User: The target is a winged helix-turn-helix domain-containing protein from Pyrobaculum.

Target sequence: MDKLNNEHLLRLINQVFNDSIPWKIVKVLAQDHYGLTLRELARRVGVAPKTLYRHIERLEKAGVLEVHKPSPRIKLIKLTSKYLWVKDFLQLNPHGE

Starting minibinder: MTKEEEAEEVLKEFREAQGEKRRKAAKKAQEILEMLIKEIEEKASKAARDPYELRMYRDAYEGLLMLLKIAIEEKREEREAEEQ

Backbone model:
């Protein structure tokens, strides 16, 4: 029962939000354990880095992602621990790009 | 009309809405998805076998609600900006 309900929900989500930039950001970050720079994330999402600023700020404020600065010139963007479940979610839907 | 059929109709209205109708349609779309997700979360929580699995299910569905809220708001804002 739970798997059938998840499949229906996935279809509704994918019908409307598959090309959403916030959704793409989360999907890309879920596949990388070390975090990504803004430029690397933008390249994988397929947008200019400038396009990501408002989305990253919004996702960070919501607690979805976090920004770490291991050095003064390096910012790494990664999912918060509460959102690591997305990786398992994507394995249930391998075409959820 | 089933809840699934109602959700598809609401989402169709959201995709087709223009101008100021888009705010109302976005709110409806968010509300119907939140309702469906909460129903599924409640069923999954009853199936949880221990407190760790219970928290895992709740965190996942709460996170999905947040992601959908953000995606809906982004789509609404994008369409309004294009019309100006």
């Amino acid at each position: 029962m739970d798997k059938l309900n998840n499949e229906h929900l996935l279809r509704l989500i994918n019908q409307v939000f598959n090309d959403s930039i916030p959704w793409k950001i989360v999907k890309v970050l879920a596949q990388d354990h070390y975090g990504l720079t803004l430029r690397e994330l933008a390249r994988r999402v397929g947008v200019a880095p400038k396009t990501l600023y408002r989305h990253i700020e919004r996702l960070e404020k919501a607690g979805v992602l976090e920004v770490h600065k291991p050095s003064p010139r390096i910012k790494l963007i990664k999912l918060t621990s509460k959102y690591l479940w997305v990786k398992d979610f994507l394995q249930l839907n391998p075409h959820g790009e | 009309m089933t809840k699934e059929e109602e959700a598809e109709e609401v989402l169709k209205e959201f995709r087709e809405a223009q101008g100021e109708k888009r705010r109302k349609a976005a709110k409806k779309a968010q509300e119907i998805l939140e309702m469906l997700i909460k129903e599924i979360e409640e069923k999954a929580s009853k199936a949880a076998r221990d407190p760790y699995e219970l928290r895992m299910y709740r965190d996942a569905y709460e996170g999905l609600l947040m992601l959908l809220k953000i995606a809906i708001e982004e789509k609404r804002e994008e369409r309004e900006a294009e019309e100006q």

All structures and binding effects here are computed, not measured.

In the first trial, what does Leu33→Ala in the binder's second helix do?

Model: It ranks lower than the starting sequence. Leu33 rests against the target's Phe17, and with alanine the complex cannot be modelled reliably. A methyl group is probably too short to cover that aromatic ring.

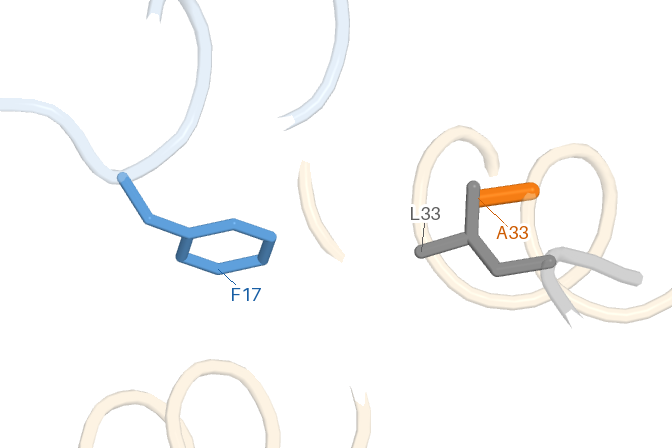
Leu33→Ala beside the target's Phe17, with the old side chain gray, the new one orange and target residues blue. The close-ups each come from a single predicted structure, whose polar contacts are dashed; only those that persist from model to model count as bonds in the text.

User: What about Leu33→Asn?

Model: This is also expected to be a weaker binder, and its placement is uncertain. Asparagine is near leucine in size but polar, so the two trials suggest that the spot beside the target's Phe17 needs both bulk and hydrophobicity.

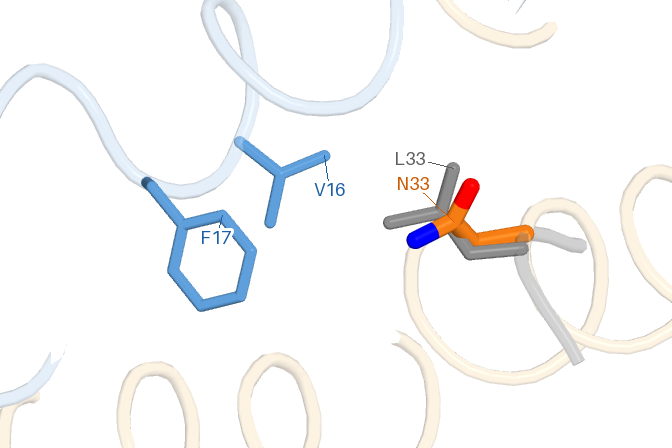
Leu33→Asn, with the target's Val16 and Phe17.

User: How does Asp59→Tyr in the third helix fare?

Model: It ranks lower. Asp59 lies against the target's Lys82, where a negative charge is a natural fit. Tyrosine replaces that charge with a bulky ring, which may be why no dependable binding mode emerges.

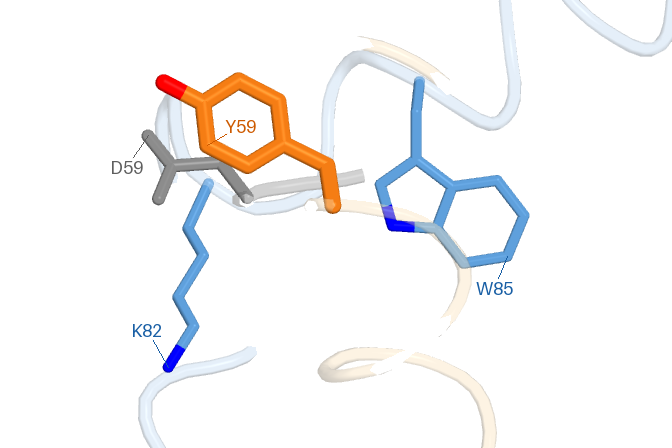
Asp59→Tyr, with the target's Lys82 and Trp85.

User: And Glu74→Lys, farther along that helix?

Model: A weaker binder is expected. Glu74 touches the target's Pro22 and His55, while the lysine variant has no trustworthy docked position. The target's Arg54 and Arg58 are nearby and could repel a positive side chain.

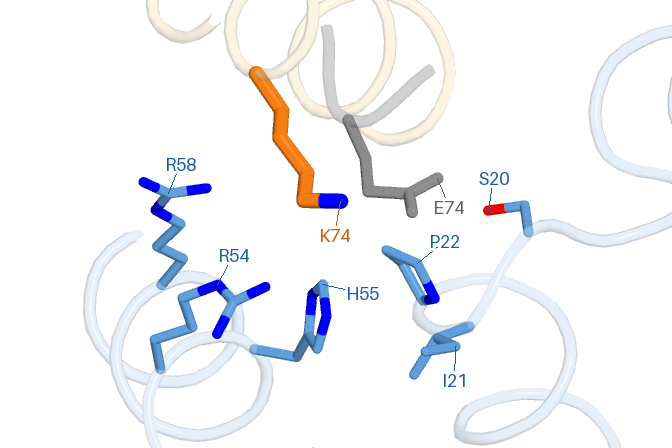
Glu74→Lys, with the target's Pro22, Arg54, His55 and Arg58.

User: What happens with Glu74→Asn?

Model: It too ranks below the parent sequence, with the binding mode unresolved. Asparagine is neutral, so repulsion cannot explain both results. Glutamate's negative charge, perhaps together with its reach, seems to suit this basic patch.

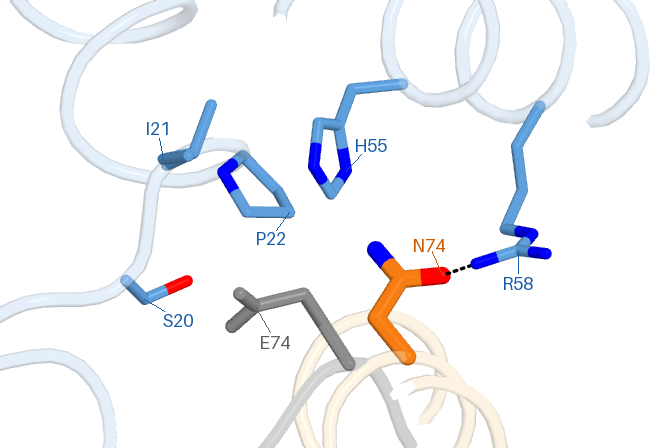
Glu74→Asn, with the target's Pro22, His55 and Arg58.

User: What does Ile70→Ala do in the third helix?

Model: The mutation lowers the ranking. Ile70 nestles among the target's Pro22, Arg58 and Leu59. Alanine probably leaves that space underfilled, though the predicted complex is too uncertain to show it.

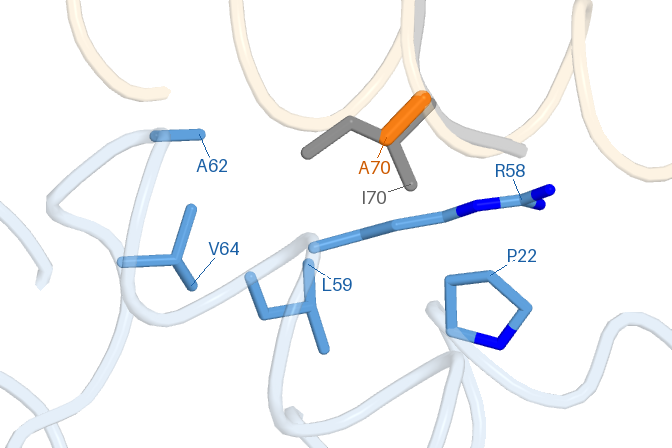
Ile70→Ala, with the target's Pro22, Arg58 and Leu59.

User: And Ala60→Asp, in the same helix?

Model: That variant is expected to bind more weakly. Ala60 sits against the target's Trp85, and with aspartate no convincing arrangement is found. Burying a larger, charged group against the ring is likely to be costly.

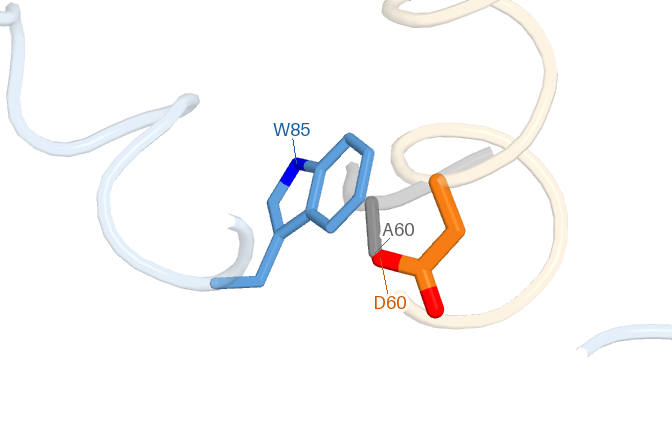
Ala60→Asp, with the target's Trp85.

User: How about Leu67→Phe, midway along the third helix?

Model: It ranks far higher and becomes the parent sequence. Leu67 touches the target's Trp23, Val26, Val64, Tyr83 and Trp85. Phenylalanine keeps Trp23, Val26 and Tyr83, and trades the others for Phe17 and Pro22, a plausible fit for a ring in an aromatic pocket.

The binder also repositions. Its Glu8 gains a hydrogen bond to the target's His8, and its Arg15 meets Gln15 and Val16, while its Glu4, Leu11 and Ile40 lose contacts. The gain may therefore reflect the new placement as well as the ring.

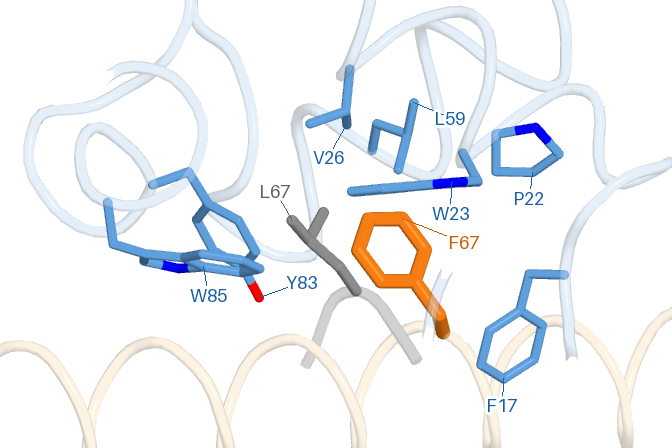
Leu67→Phe, with the target's Phe17, Pro22, Trp23, Val26, Tyr83 and Trp85.

User: What comes of Glu77→Trp, toward the end of that helix?

Model: It ranks lower than the new parent sequence. Glu77 forms a salt bridge with the target's Arg58, whereas tryptophan leans on Arg54. The binder's Glu74 also loses its bridge to Arg58. Nonpolar contact apparently cannot replace these charge pairs.

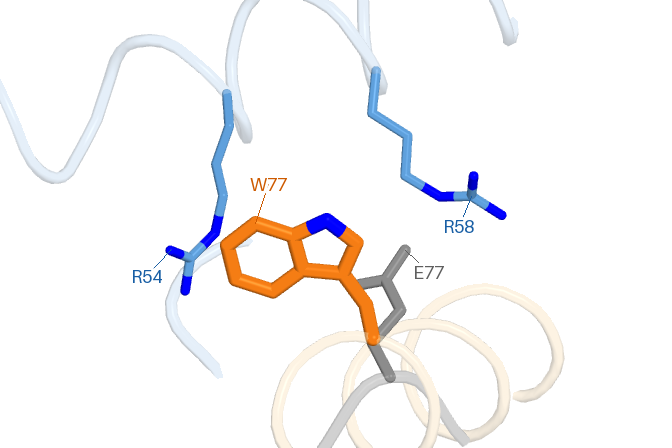
Glu77→Trp, with the target's Arg54 and Arg58.

User: And Asp59→Lys?

Model: A far weaker binder is expected. In the parent sequence, Asp59 makes a salt bridge with the target's Lys82 and a backbone hydrogen bond with Trp85. Lysine only rests against Trp85, and the binder's Glu62 loses its own bridge to Lys82, although some packing appears at the target's Leu9 and Ile13. Together with the tyrosine result, this argues for an acid at position 59.

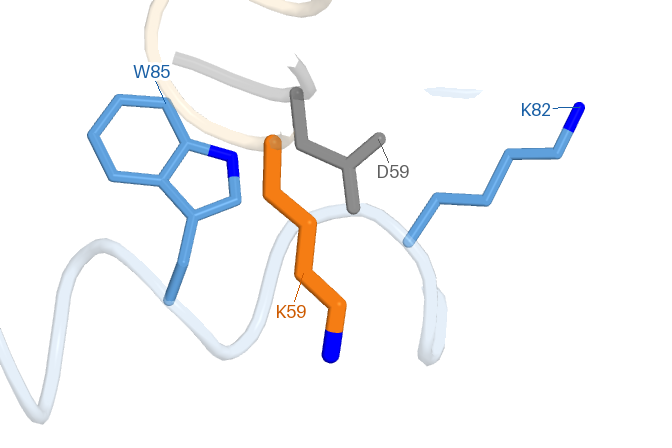
Asp59→Lys, with the target's Lys82 and Trp85.

User: What is the effect of Leu64→Asn in the third helix?

Model: The design ranks far lower. Leu64 lies against the target's Phe17 in the parent sequence, and the variant cannot be docked with any certainty. A polar amide on this hydrophobic surface would likely give up water without finding hydrogen-bond partners.

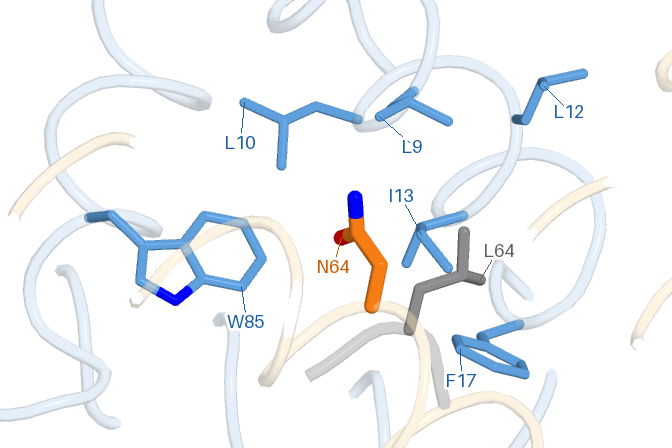
Leu64→Asn, with the target's Leu9, Ile13, Phe17 and Trp85.

User: How does Glu77→Arg compare?

Model: It is expected to be a weaker binder. The salt bridge to the target's Arg58 gives way to a positive charge beside Arg54. Farther off, the binder's Asp59 loses its bonds to Lys82 and Trp85, while some hydrophobic contacts form. Both replacements at position 77 remove the acid, which is probably what this arginine-rich edge favors.

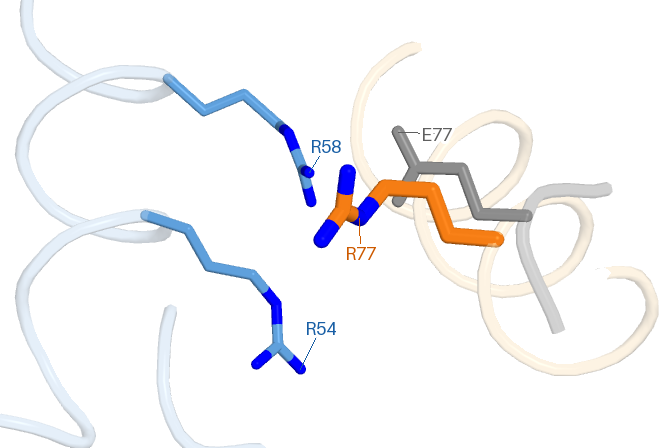
Glu77→Arg, with the target's Arg54 and Arg58.

User: What about Glu53→Arg, early in the third helix?

Model: It ranks higher and is carried forward as the parent sequence. Neither side chain makes a persistent contact with the target at this stage, so the contacts do not explain the gain.

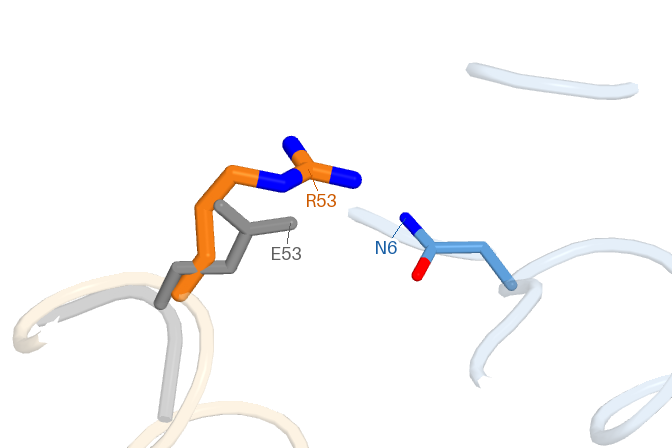
Glu53→Arg, with the target's Asn6.

User: And Lys28→Glu in the second helix?

Model: This is expected to be a stronger binder, and it becomes the parent sequence. Lys28 has no lasting contact, but Glu28 lies against the target's Leu12 and Gln15 and hydrogen-bonds to the latter.

The binder settles differently: its Arg22 bonds to the backbone of the target's Val16, its Ala29 touches Val16, and its Glu31 touches Leu12. Meanwhile, its Glu8 and Arg15 lose contacts. The second helix seems to take over this surface from the first, which may account for the gain.

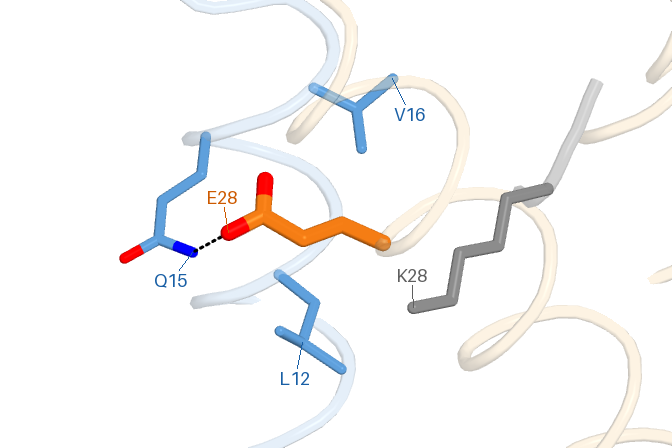
Lys28→Glu, with the target's Leu12, Gln15 and Val16 and the old binder laid onto the new pose.

User: What does Arg49→Tyr do, in the loop before the third helix?

Model: It ranks far lower. Neither residue holds a contact with the target, so the effect looks indirect. The binder's Ala71 gains contact with the target's Phe17, but Glu28 lets go of Gln15 and Ala29 leaves Val16. The contacts do not show why a loop mutation disturbs the second helix.

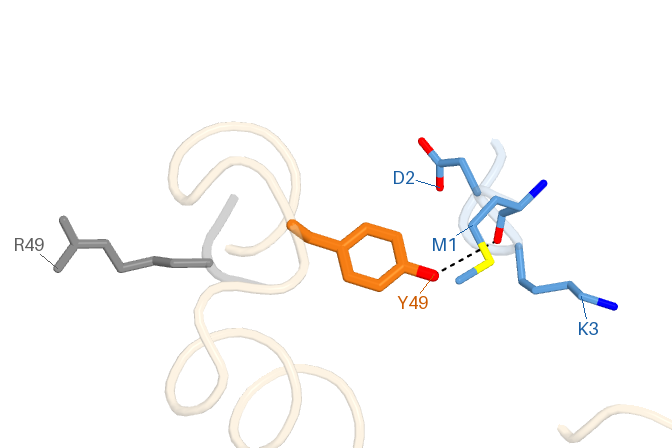
Arg49→Tyr, with the target's Met1, Asp2 and Lys3 and the old binder laid onto the new pose.

User: And Pro51→Lys, at the start of the third helix?

Model: Weaker binding is expected. Position 51 has no stable target contact either way, yet the binder slides back toward its earlier placement. Its Glu8 and Arg15 regain contacts, while Arg22 and Glu28 lose their hydrogen bonds. Proline's rigidity may help set the angle between the helices.

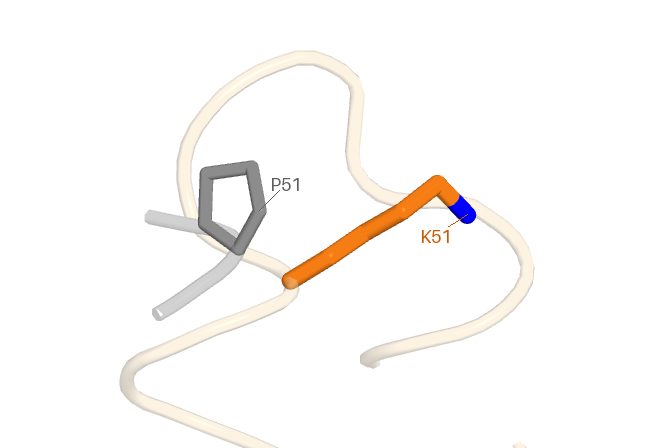
Pro51→Lys, with no target residue close enough to be drawn.

User: What happens with Phe67→Leu?

Model: It ranks about the same, and the parent sequence keeps phenylalanine. Leucine still meets the target's Phe17, Trp23 and Tyr83, exchanging Pro22 and Val26 for Trp85, and the binder's Ala71 picks up Phe17. The ring's large early advantage evidently depends on context: with Arg53 and Glu28 present, either side chain serves.

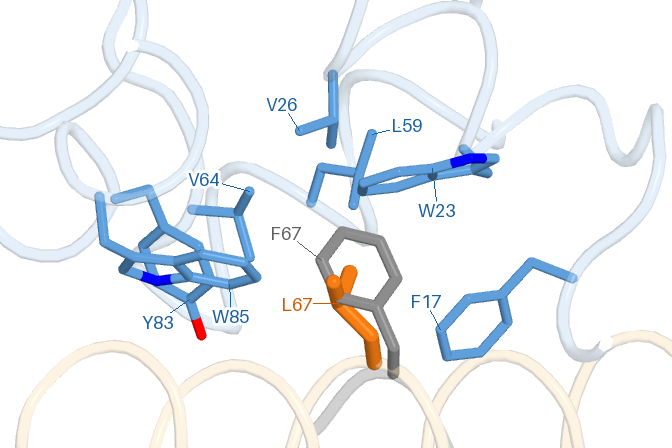
Phe67→Leu, with the target's Phe17, Trp23, Val26, Tyr83 and Trp85.

User: Which design is best overall?

Model: The one carrying Leu67→Phe, Glu53→Arg and Lys28→Glu. It ranks far higher than the starting sequence, and its interface is predicted with confidence.

Final sequence: MTKEEEAEEVLKEFREAQGEKRRKAAKEAQEILEMLIKEIEEKASKAARDPYRLRMYRDAYEGLLMFLKIAIEEKREEREAEEQ

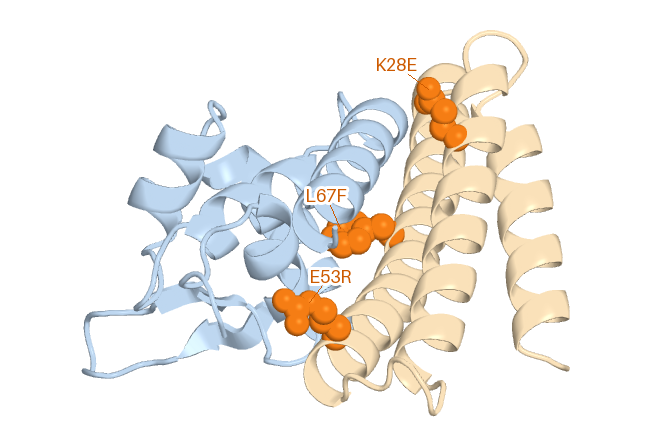
The final complex, with the target pale blue, the binder pale orange and the side chains that differ from the start as orange spheres.

User: So what does this target want from a binder?

Model: The predictions favor a hydrophobic center with matched charges around it. The binder's third helix needs sizeable nonpolar side chains: Leu64 against the target's Ile13 and Phe17, Phe or Leu at 67 by Trp23 and Tyr83, and Ile70 against Pro22 and Arg58. Small Ala60 suits the target's Trp85.

At the edges, they favor acids: the binder's Asp59 facing Lys82, and its Glu74 and Glu77 facing the target's Arg54, His55 and Arg58. In the final model, the binder's Arg53 also pairs with the target's Asp2. The second helix covers the target's Leu9, Leu12 and Val16, with Glu28 hydrogen-bonding to Gln15.

The predictions disfavor shrinking the binder's Leu33 or Ile70, putting polar groups at 33, 60 or 64, and removing the acids at 59, 74 or 77. They also favor keeping Arg49 and Pro51, which appear to influence how the binder sits without steadily touching the target.